A nanobody interface on the Ig-like V-type domain of matrix remodeling-associated protein 8

The starting design is a 113-residue nanobody that lies against the strands and neighbouring loops of the Ig-like V-type domain of Xenopus laevis matrix remodeling-associated protein 8. Nothing here is measured: the structures are predicted, and every binding outcome is inferred from them. Residues are numbered sequentially along each chain, not by an antibody scheme.

Target sequence: PESVVVSVTNISTHVGDQGFLTCESYRMVWTQDNLMDRQRVVHWDLYNSQGVYRGERLLDMFSAGEQRIYKDYNQRRISVSESAFQDGNFSLVIKDVSMIDQGLYSCNLHHHYCHLDETVRVQLNIT

Starting design: DVQLQASGGGSVQAGGSLRLSCVASQNISSFLMMGWYRQVPGSQRERVALITINGIIYAGSVEGRFTISRDNAKNSIYLQMNNLKPEDSAVYYCRALGDSAYWGQGTQVTVSS

A model of the two together, with the target as the first chain:
């Protein structure tokens, strides 16, 4: 499915510091779901310019509350707010960044039954 | 639970200035983000200016005219709005992100021609 890039934000973070990658949407379809059969998910992917982990899935979070983090390295390092589907804040927090975290991040909001996608991208530069 | 109290809105002629304040009920030094959003009736809230742990982000429409700042001693952030235009008229909301996301009540800004 094709997605529309809504915006691209550039941020810089020093090695060892914490990264806050903003992704917000306040549309009712994401935050005020009154339909019983609707299913919503946020995906965070990293497109590493070094080619090693191109399009790597980092994290999923479903509107029912289940969160999945795809690498052991990230299990206690990255997070998205548990209330994201209530307040529209899907931002990714990355603790203790290193050079391998540098790259283009994609926040994709997907609604399974409505076939809707919304994408926000953040370029993270490590210094 | 964090309480956010926004103030400083009002009516001003185009070209004028206003300064908004947002005071938090607890220490703000640990928040990942605080910032200002605005909303015109019938529209979604839109980001105006954020202070994050990774820097300050402005909406393109306000860059160069608005300045966000933080005073940790007063648990406050501010938005200095210069050279105001009628399209800046909106309700302005303060937001903070720590353990959870918090919104303040809005403060009305009205800019007349």
């Amino acid at each position: 499915p094709e997605s529309v890039v809504v915006s691209v934000t550039n941020i810089s973070t020093h090695v060892g510091d914490q990264g806050f990658l903003t992704c917000e949407s306040y549309r009712m379809v994401w935050t005020q779901d009154n339909l019983m059969d609707r299913q919503r998910v946020v995906h965070w992917d990293l497109y590493n310019s070094q080619g090693v982990y191109r399009g790597e899935r980092l994290l999923d979070m479903f509107s029912a509350g289940e969160q999945r983090i795809y690498k052991d390295y990230n299990q206690r390092r990255i997070s998205v707010s548990e209330s994201a589907f209530q307040d529209g804040n899907f931002s990714l927090v990355i603790k203790d960044v290193s050079m391998i975290d540098q790259g283009l991040y994609s926040c994709n909001l997907h609604h399974h039954y409505c076939h809707l996608d919304e994408t926000v991208r953040v370029q993270l530069n490590i210094t | 639970d964090v309480q956010l109290q926004a103030s400083g809105g009002g009516s001003v002629q185009a070209g004028g200035s206003l300064r908004l304040s947002c005071v938090a009920s607890q220490n703000i030094s640990s928040f990942l983000m605080m910032g200002w959003y605005r909303q015109v009736p019938g529209s979604q809230r839109e980001r105006v200016a954020l202070i994050t742990i990774n820097g300050i982000i402005y909406a393109g429409s306000v860059e160069g005219r608005f300045t966000i700042s933080r005073d940790n001693a007063k648990n406050s952030i501010y938005l200095q709005m210069n050279n105001l235009k009628p399209e800046d008229s909106a309700v302005y909301y303060c937001r903070a992100l720590g353990d959870s996301a918090y919104w303040g009540q809005g403060t009305q800004v009205t800019v007349s021609s």

The target's F20 is surrounded by the binder's L32 and M33 (CDR1), T52 and I53 (CDR2), and L97 (CDR3). Beside it, binder N54 hydrogen-bonds to the target strands. Elsewhere, framework residues Y37 and W103 rest against target Y26, while in CDR3, R95 pairs with target E24 and A101 touches target D87.

Round 1. If N54F+L97R is applied to the binder, predicted binding falls sharply. N54 in CDR2 normally hydrogen-bonds to target T13 and the backbone of Q18 and F20, while L97 in CDR3 touches target F20 and N89. The variant cannot be placed reliably. Phenylalanine cannot supply those hydrogen bonds, and arginine brings charge to a largely nonpolar contact, so either could be responsible.

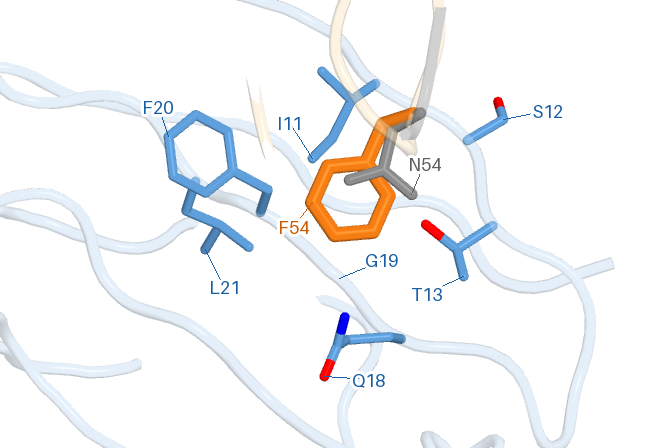
N54F overlaid on the earlier pose near target T13, Q18 and F20, with the old side chain gray, the new one orange and target residues blue. Here and below, any dashes link polar atoms that lie close in one sampled model; a bond that most other predictions lack is treated as absent in the text.

Round 2. When introduced into this binder, L32F+M33L improves predicted binding. Both CDR1 positions keep their contact with target F20, and F32 also reaches target V93, although binder T52 loses touch with F20. The larger ring plausibly covers more hydrophobic surface, but this round cannot divide the credit. Both replacements are carried forward.

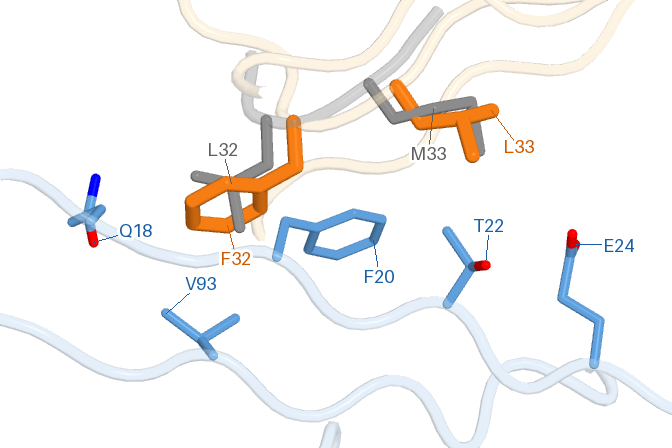
L32F+M33L beside target F20 and V93.

Round 3. Swapping in L97P+A101L is expected to leave a much weaker binder. These CDR3 positions otherwise meet target F20 and N89 (L97) and D87 (A101), but the variant has no dependable pose. Proline may distort the loop, or leucine may crowd the aspartate.

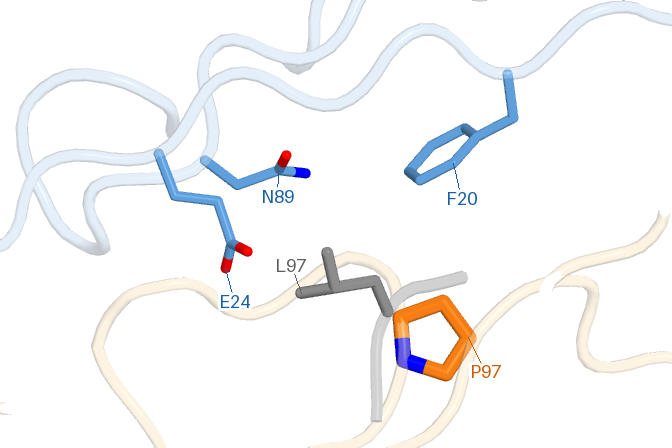
L97P overlaid on the earlier pose near target F20 and N89.

Round 4. In terms of predicted binding, L97I is an improvement over the best design so far, and it is kept. Isoleucine touches the same target residues as leucine, F20 and N89, so the contacts do not explain the gain. Branching closer to the backbone may fit the space better or steady CDR3.

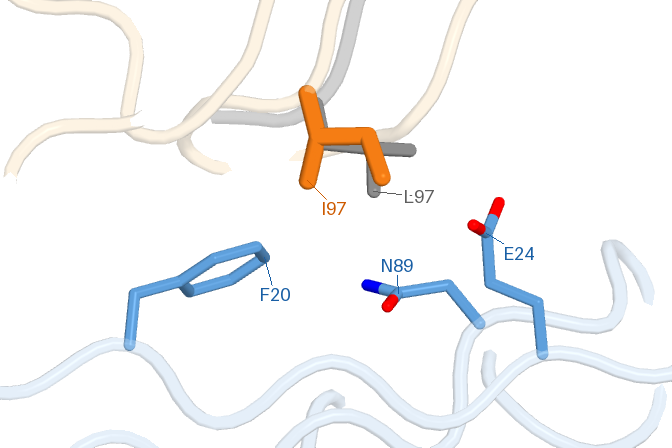
L97I beside target F20 and N89.

Round 5. If R95H is applied, computed binding drops steeply. At the base of CDR3, R95 forms a salt bridge with target E24 and hydrogen-bonds to Y26 and the backbone of D87. With histidine, no convincing complex emerges. Being shorter and mostly uncharged, it probably can neither span these partners nor balance the glutamate.

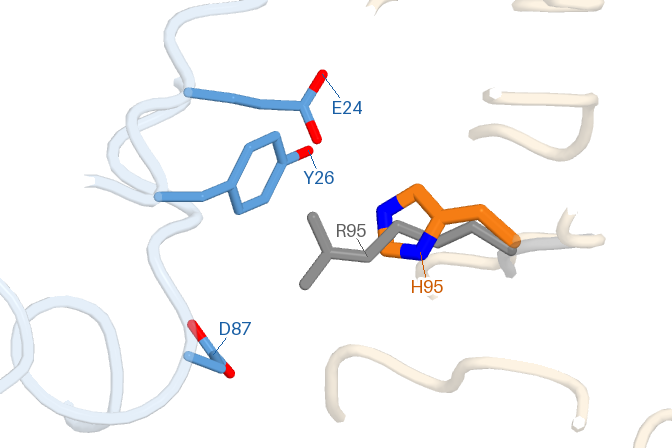
R95H overlaid on the earlier pose near target E24, Y26 and D87.

Round 6. Introducing F32L impairs predicted binding. Leucine still meets target F20, and binder T52 regains its contact there, but target V93 is out of reach. Because L33 stays in place, this reversal isolates position 32 and supports a contribution from the aromatic ring in round 2. F32 is retained.

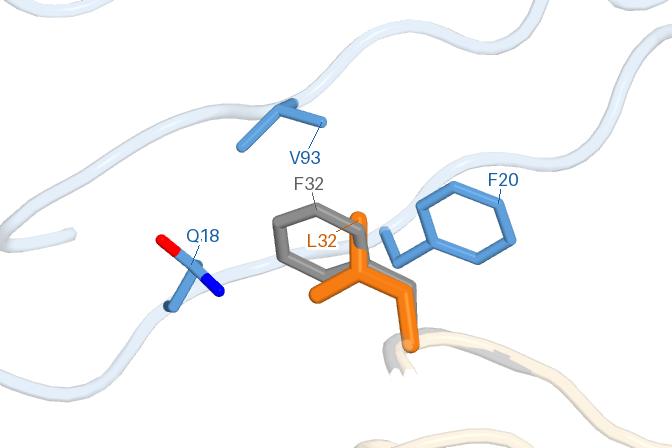
F32L beside target F20 and V93.

Round 7. Swapping in N54M+D99E gives a far weaker predicted binder, with no well-defined position on the target. Methionine cannot reproduce the hydrogen bonds from N54 to target T13 and the strand backbone, whereas D99 in CDR3 only grazes target S81. Position 54 is therefore the likelier cause, though it is not tested alone.

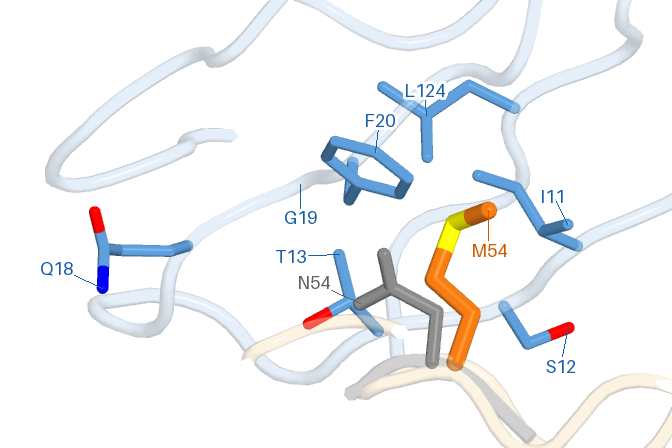
N54M overlaid on the earlier pose near target T13, Q18 and F20.

Round 8. In modelled binding, F32Y+S100T is a step forward from the best design so far. Tyrosine preserves the ring's contacts with target F20 and V93. In CDR3, T100 brushes target S83 and D87, where serine makes no consistent contact. These small differences do not show which replacement helps, and both are carried forward.

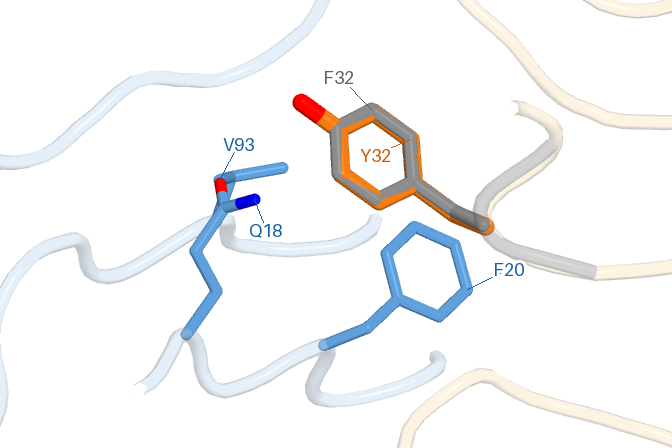
F32Y beside target Q18, F20 and V93.

Round 9. If L33N+T100Y is applied, predicted binding goes down substantially, and the pose becomes uncertain. Asparagine replaces a hydrophobic neighbour of target F20 with a polar amide, while tyrosine adds bulk where T100 only skims target S83 and D87. Poorer packing, crowding or both could account for the loss.

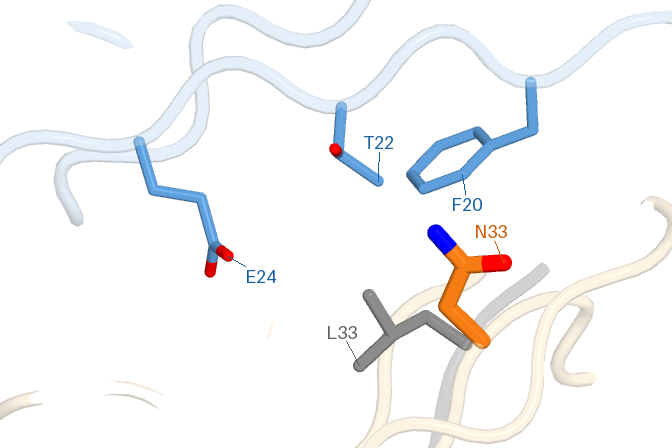
L33N overlaid on the earlier pose near target F20, T22 and E24.

Round 10. When introduced together, R95N+I97R severely impairs predicted binding, leaving no credible pose. Asparagine gives up the salt bridge from R95 to target E24, and arginine displaces the isoleucine against target F20 and N89. A positive charge two positions along does not rescue the design, although the separate effects remain unknown.

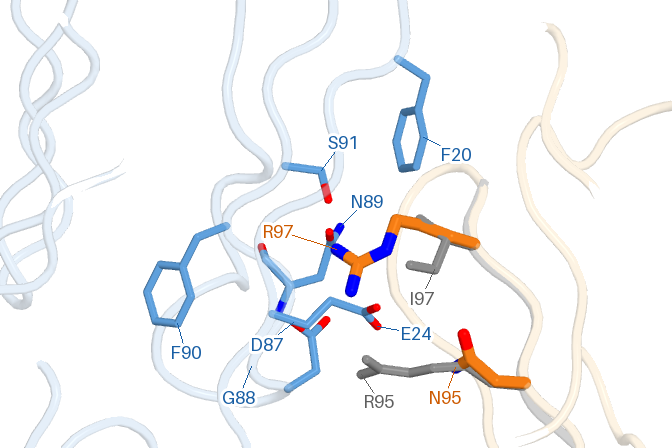
R95N+I97R overlaid on the earlier pose near target F20, E24, D87 and N89.

Round 11. Swapping in Y32L is expected to leave a weaker binder. As in round 6, leucine keeps the contact with target F20 but loses V93. Both aromatic residues thus outperform leucine here, probably because a ring can span the two hydrophobic side chains. Y32 stays.

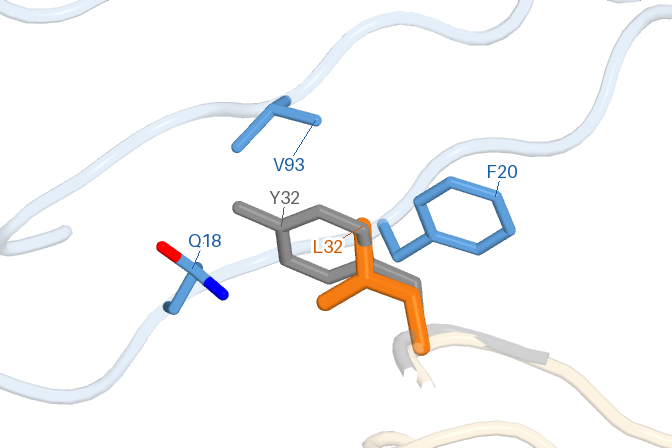
Y32L beside target F20 and V93.

Round 12. In terms of predicted binding, Y32F+L33R is a large step backward from the best design so far. Y32 and L33 both lie against target F20, and the variant finds no reliable placement. Since phenylalanine at 32 is accommodated in earlier designs, suspicion falls on R33, which puts a long, charged side chain beside the target's ring.

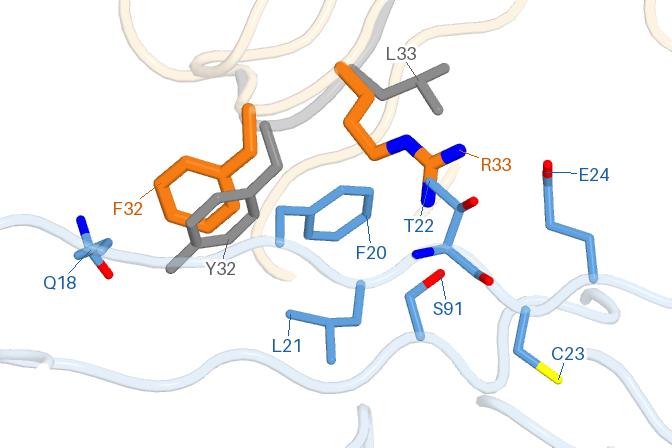
Y32F+L33R overlaid on the earlier pose near target F20, T22 and E24.

Round 13. If A101R is applied, computed binding declines sharply. A101 sits against target D87 and hydrogen-bonds to it through the binder's backbone. Arginine loses that bond but adds a salt bridge to D87 and a hydrogen bond to target S83. Meanwhile, binder Y32 gains a hydrogen bond to target Q18, and I97 loses contact with target N89. The new interactions look favourable and do not explain the result; the longer side chain may shift CDR3 from a closer fit.

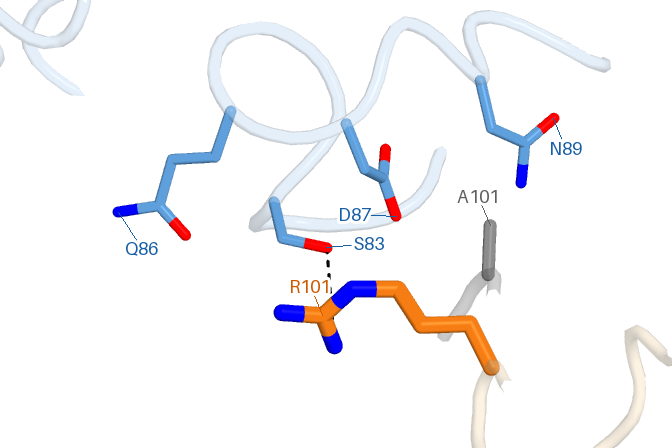
A101R beside target S83, D87 and N89.

Round 14. Introducing I53Y+N54R greatly impairs predicted binding, and the binder no longer docks convincingly. I53 normally rests on target Q18 and F20, next to the hydrogen bonds made by N54. Both replacements are larger and may hold CDR2 away from the strands, while arginine is unlikely to match the geometry of the short amide.

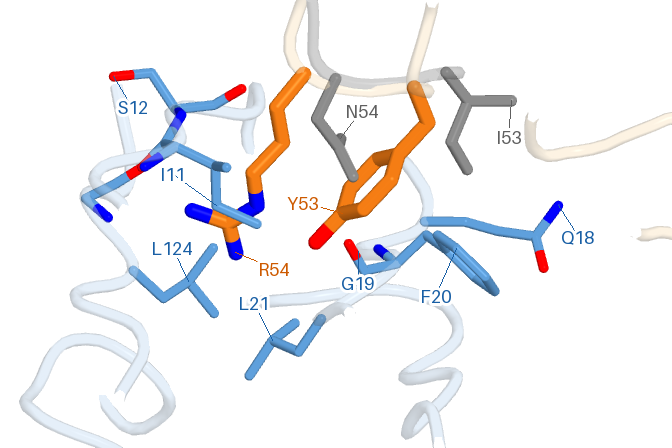
I53Y+N54R overlaid on the earlier pose near target I11, Q18 and F20.

Round 15. Swapping in N54S+I97T leaves a much weaker predicted binder whose pose is unresolved. Serine is polar but may be too short to link target T13 with the backbone of Q18 and F20. Threonine keeps the branching of I97 but offers target F20 less hydrophobic surface. Neither effect is isolated.

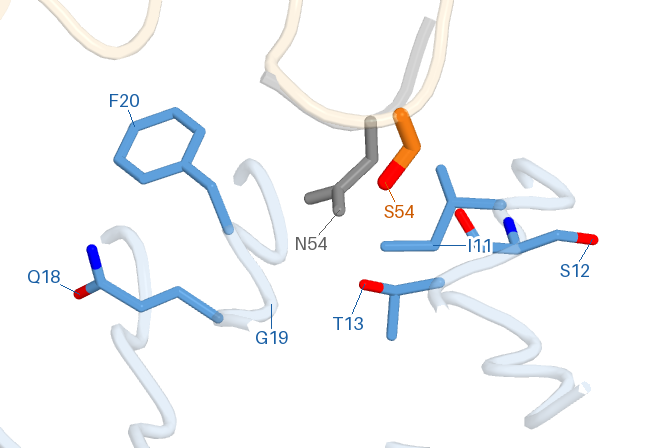
N54S overlaid on the earlier pose near target T13, Q18 and F20.

Round 16. In modelled binding, I53T+I57M falls far behind the best design so far. These CDR2 isoleucines contact target Q18 and F20 (I53) and T9 (I57), and no trustworthy pose survives their replacement. Threonine is smaller and more polar, and methionine is more flexible, so either may loosen the packing.

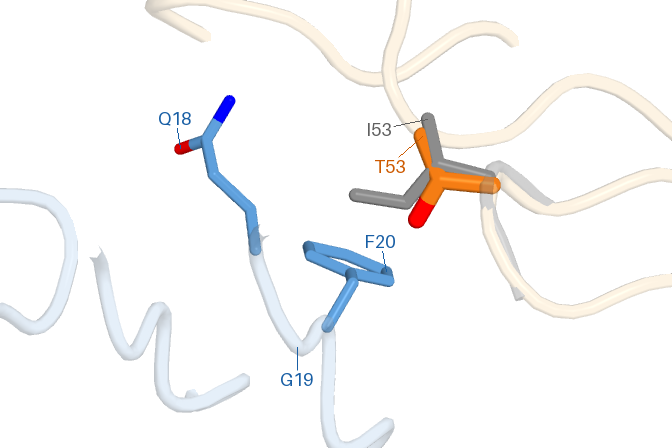
I53T overlaid on the earlier pose near target Q18, G19 and F20.

Round 17. If I53V+I57V is applied, predicted binding goes down by a wide margin. Each side chain is only one carbon smaller, yet V53 makes just glancing contact with target Q18 and F20, and V57 no longer holds target T9. Framework R47 also loses its hydrogen bond to target T22. Hydrophobicity alone seems insufficient, with the reach of isoleucine needed at one or both positions.

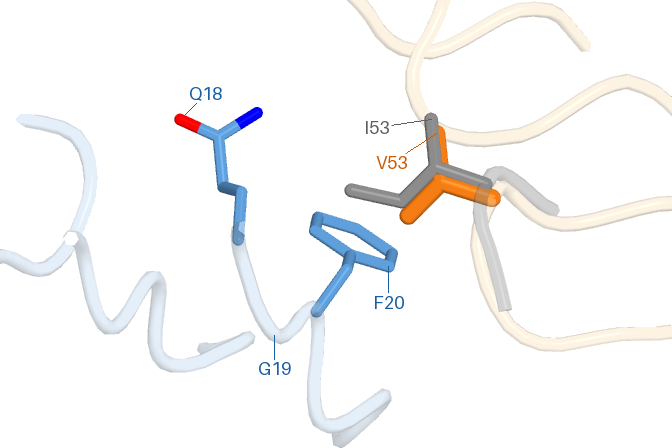
I53V beside target Q18, G19 and F20.

The best design overall is that of round 8, which carries L32Y+M33L+L97I+S100T relative to the start. It is predicted to bind far better than the starting design, and its interface is modelled with confidence.

Final design: DVQLQASGGGSVQAGGSLRLSCVASQNISSFYLMGWYRQVPGSQRERVALITINGIIYAGSVEGRFTISRDNAKNSIYLQMNNLKPEDSAVYYCRAIGDTAYWGQGTQVTVSS

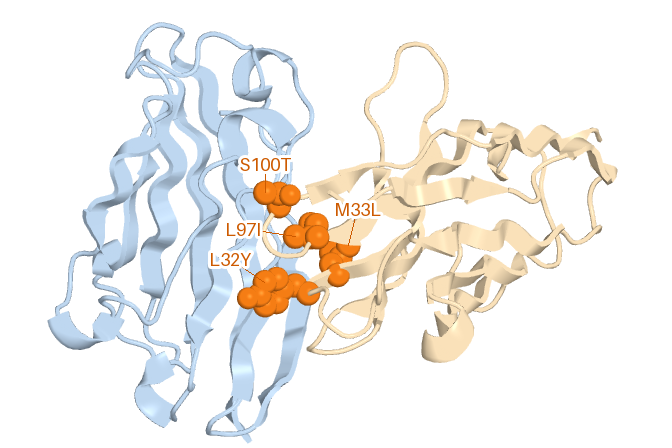
The final complex, with the target pale blue, the binder pale orange and the side chains that differ from the start as orange spheres.

The predictions favour a binder that surrounds target F20 with closely fitted, largely nonpolar side chains: an aromatic ring at 32 that also reaches target V93, leucine at 33, and isoleucine at 53 and 97. Alongside these, isoleucine at 57 reaches target T9. The preferences at 32 and 97 are supported by single replacements, whereas those at 33, 53 and 57 rest on paired ones.

On either side of this patch, the models favour specific polar partners. Asparagine at 54 bonds to target T13 and the exposed strand backbone, and every variant lacking it fares badly, though each carries a second replacement. Arginine at 95 pairs with target E24, and alanine at 101 lets the binder's backbone approach target D87. The framework, untested here, also contributes: Y37 and R47 engage target E24, Y37, R45 and W103 lie against target Y26, and Q44 touches target R27.

The predictions argue against charged or small polar residues at 33 and 97, shortening the CDR2 isoleucines together, replacing N54 or R95, and adding bulk at 101, even when it brings a new salt bridge.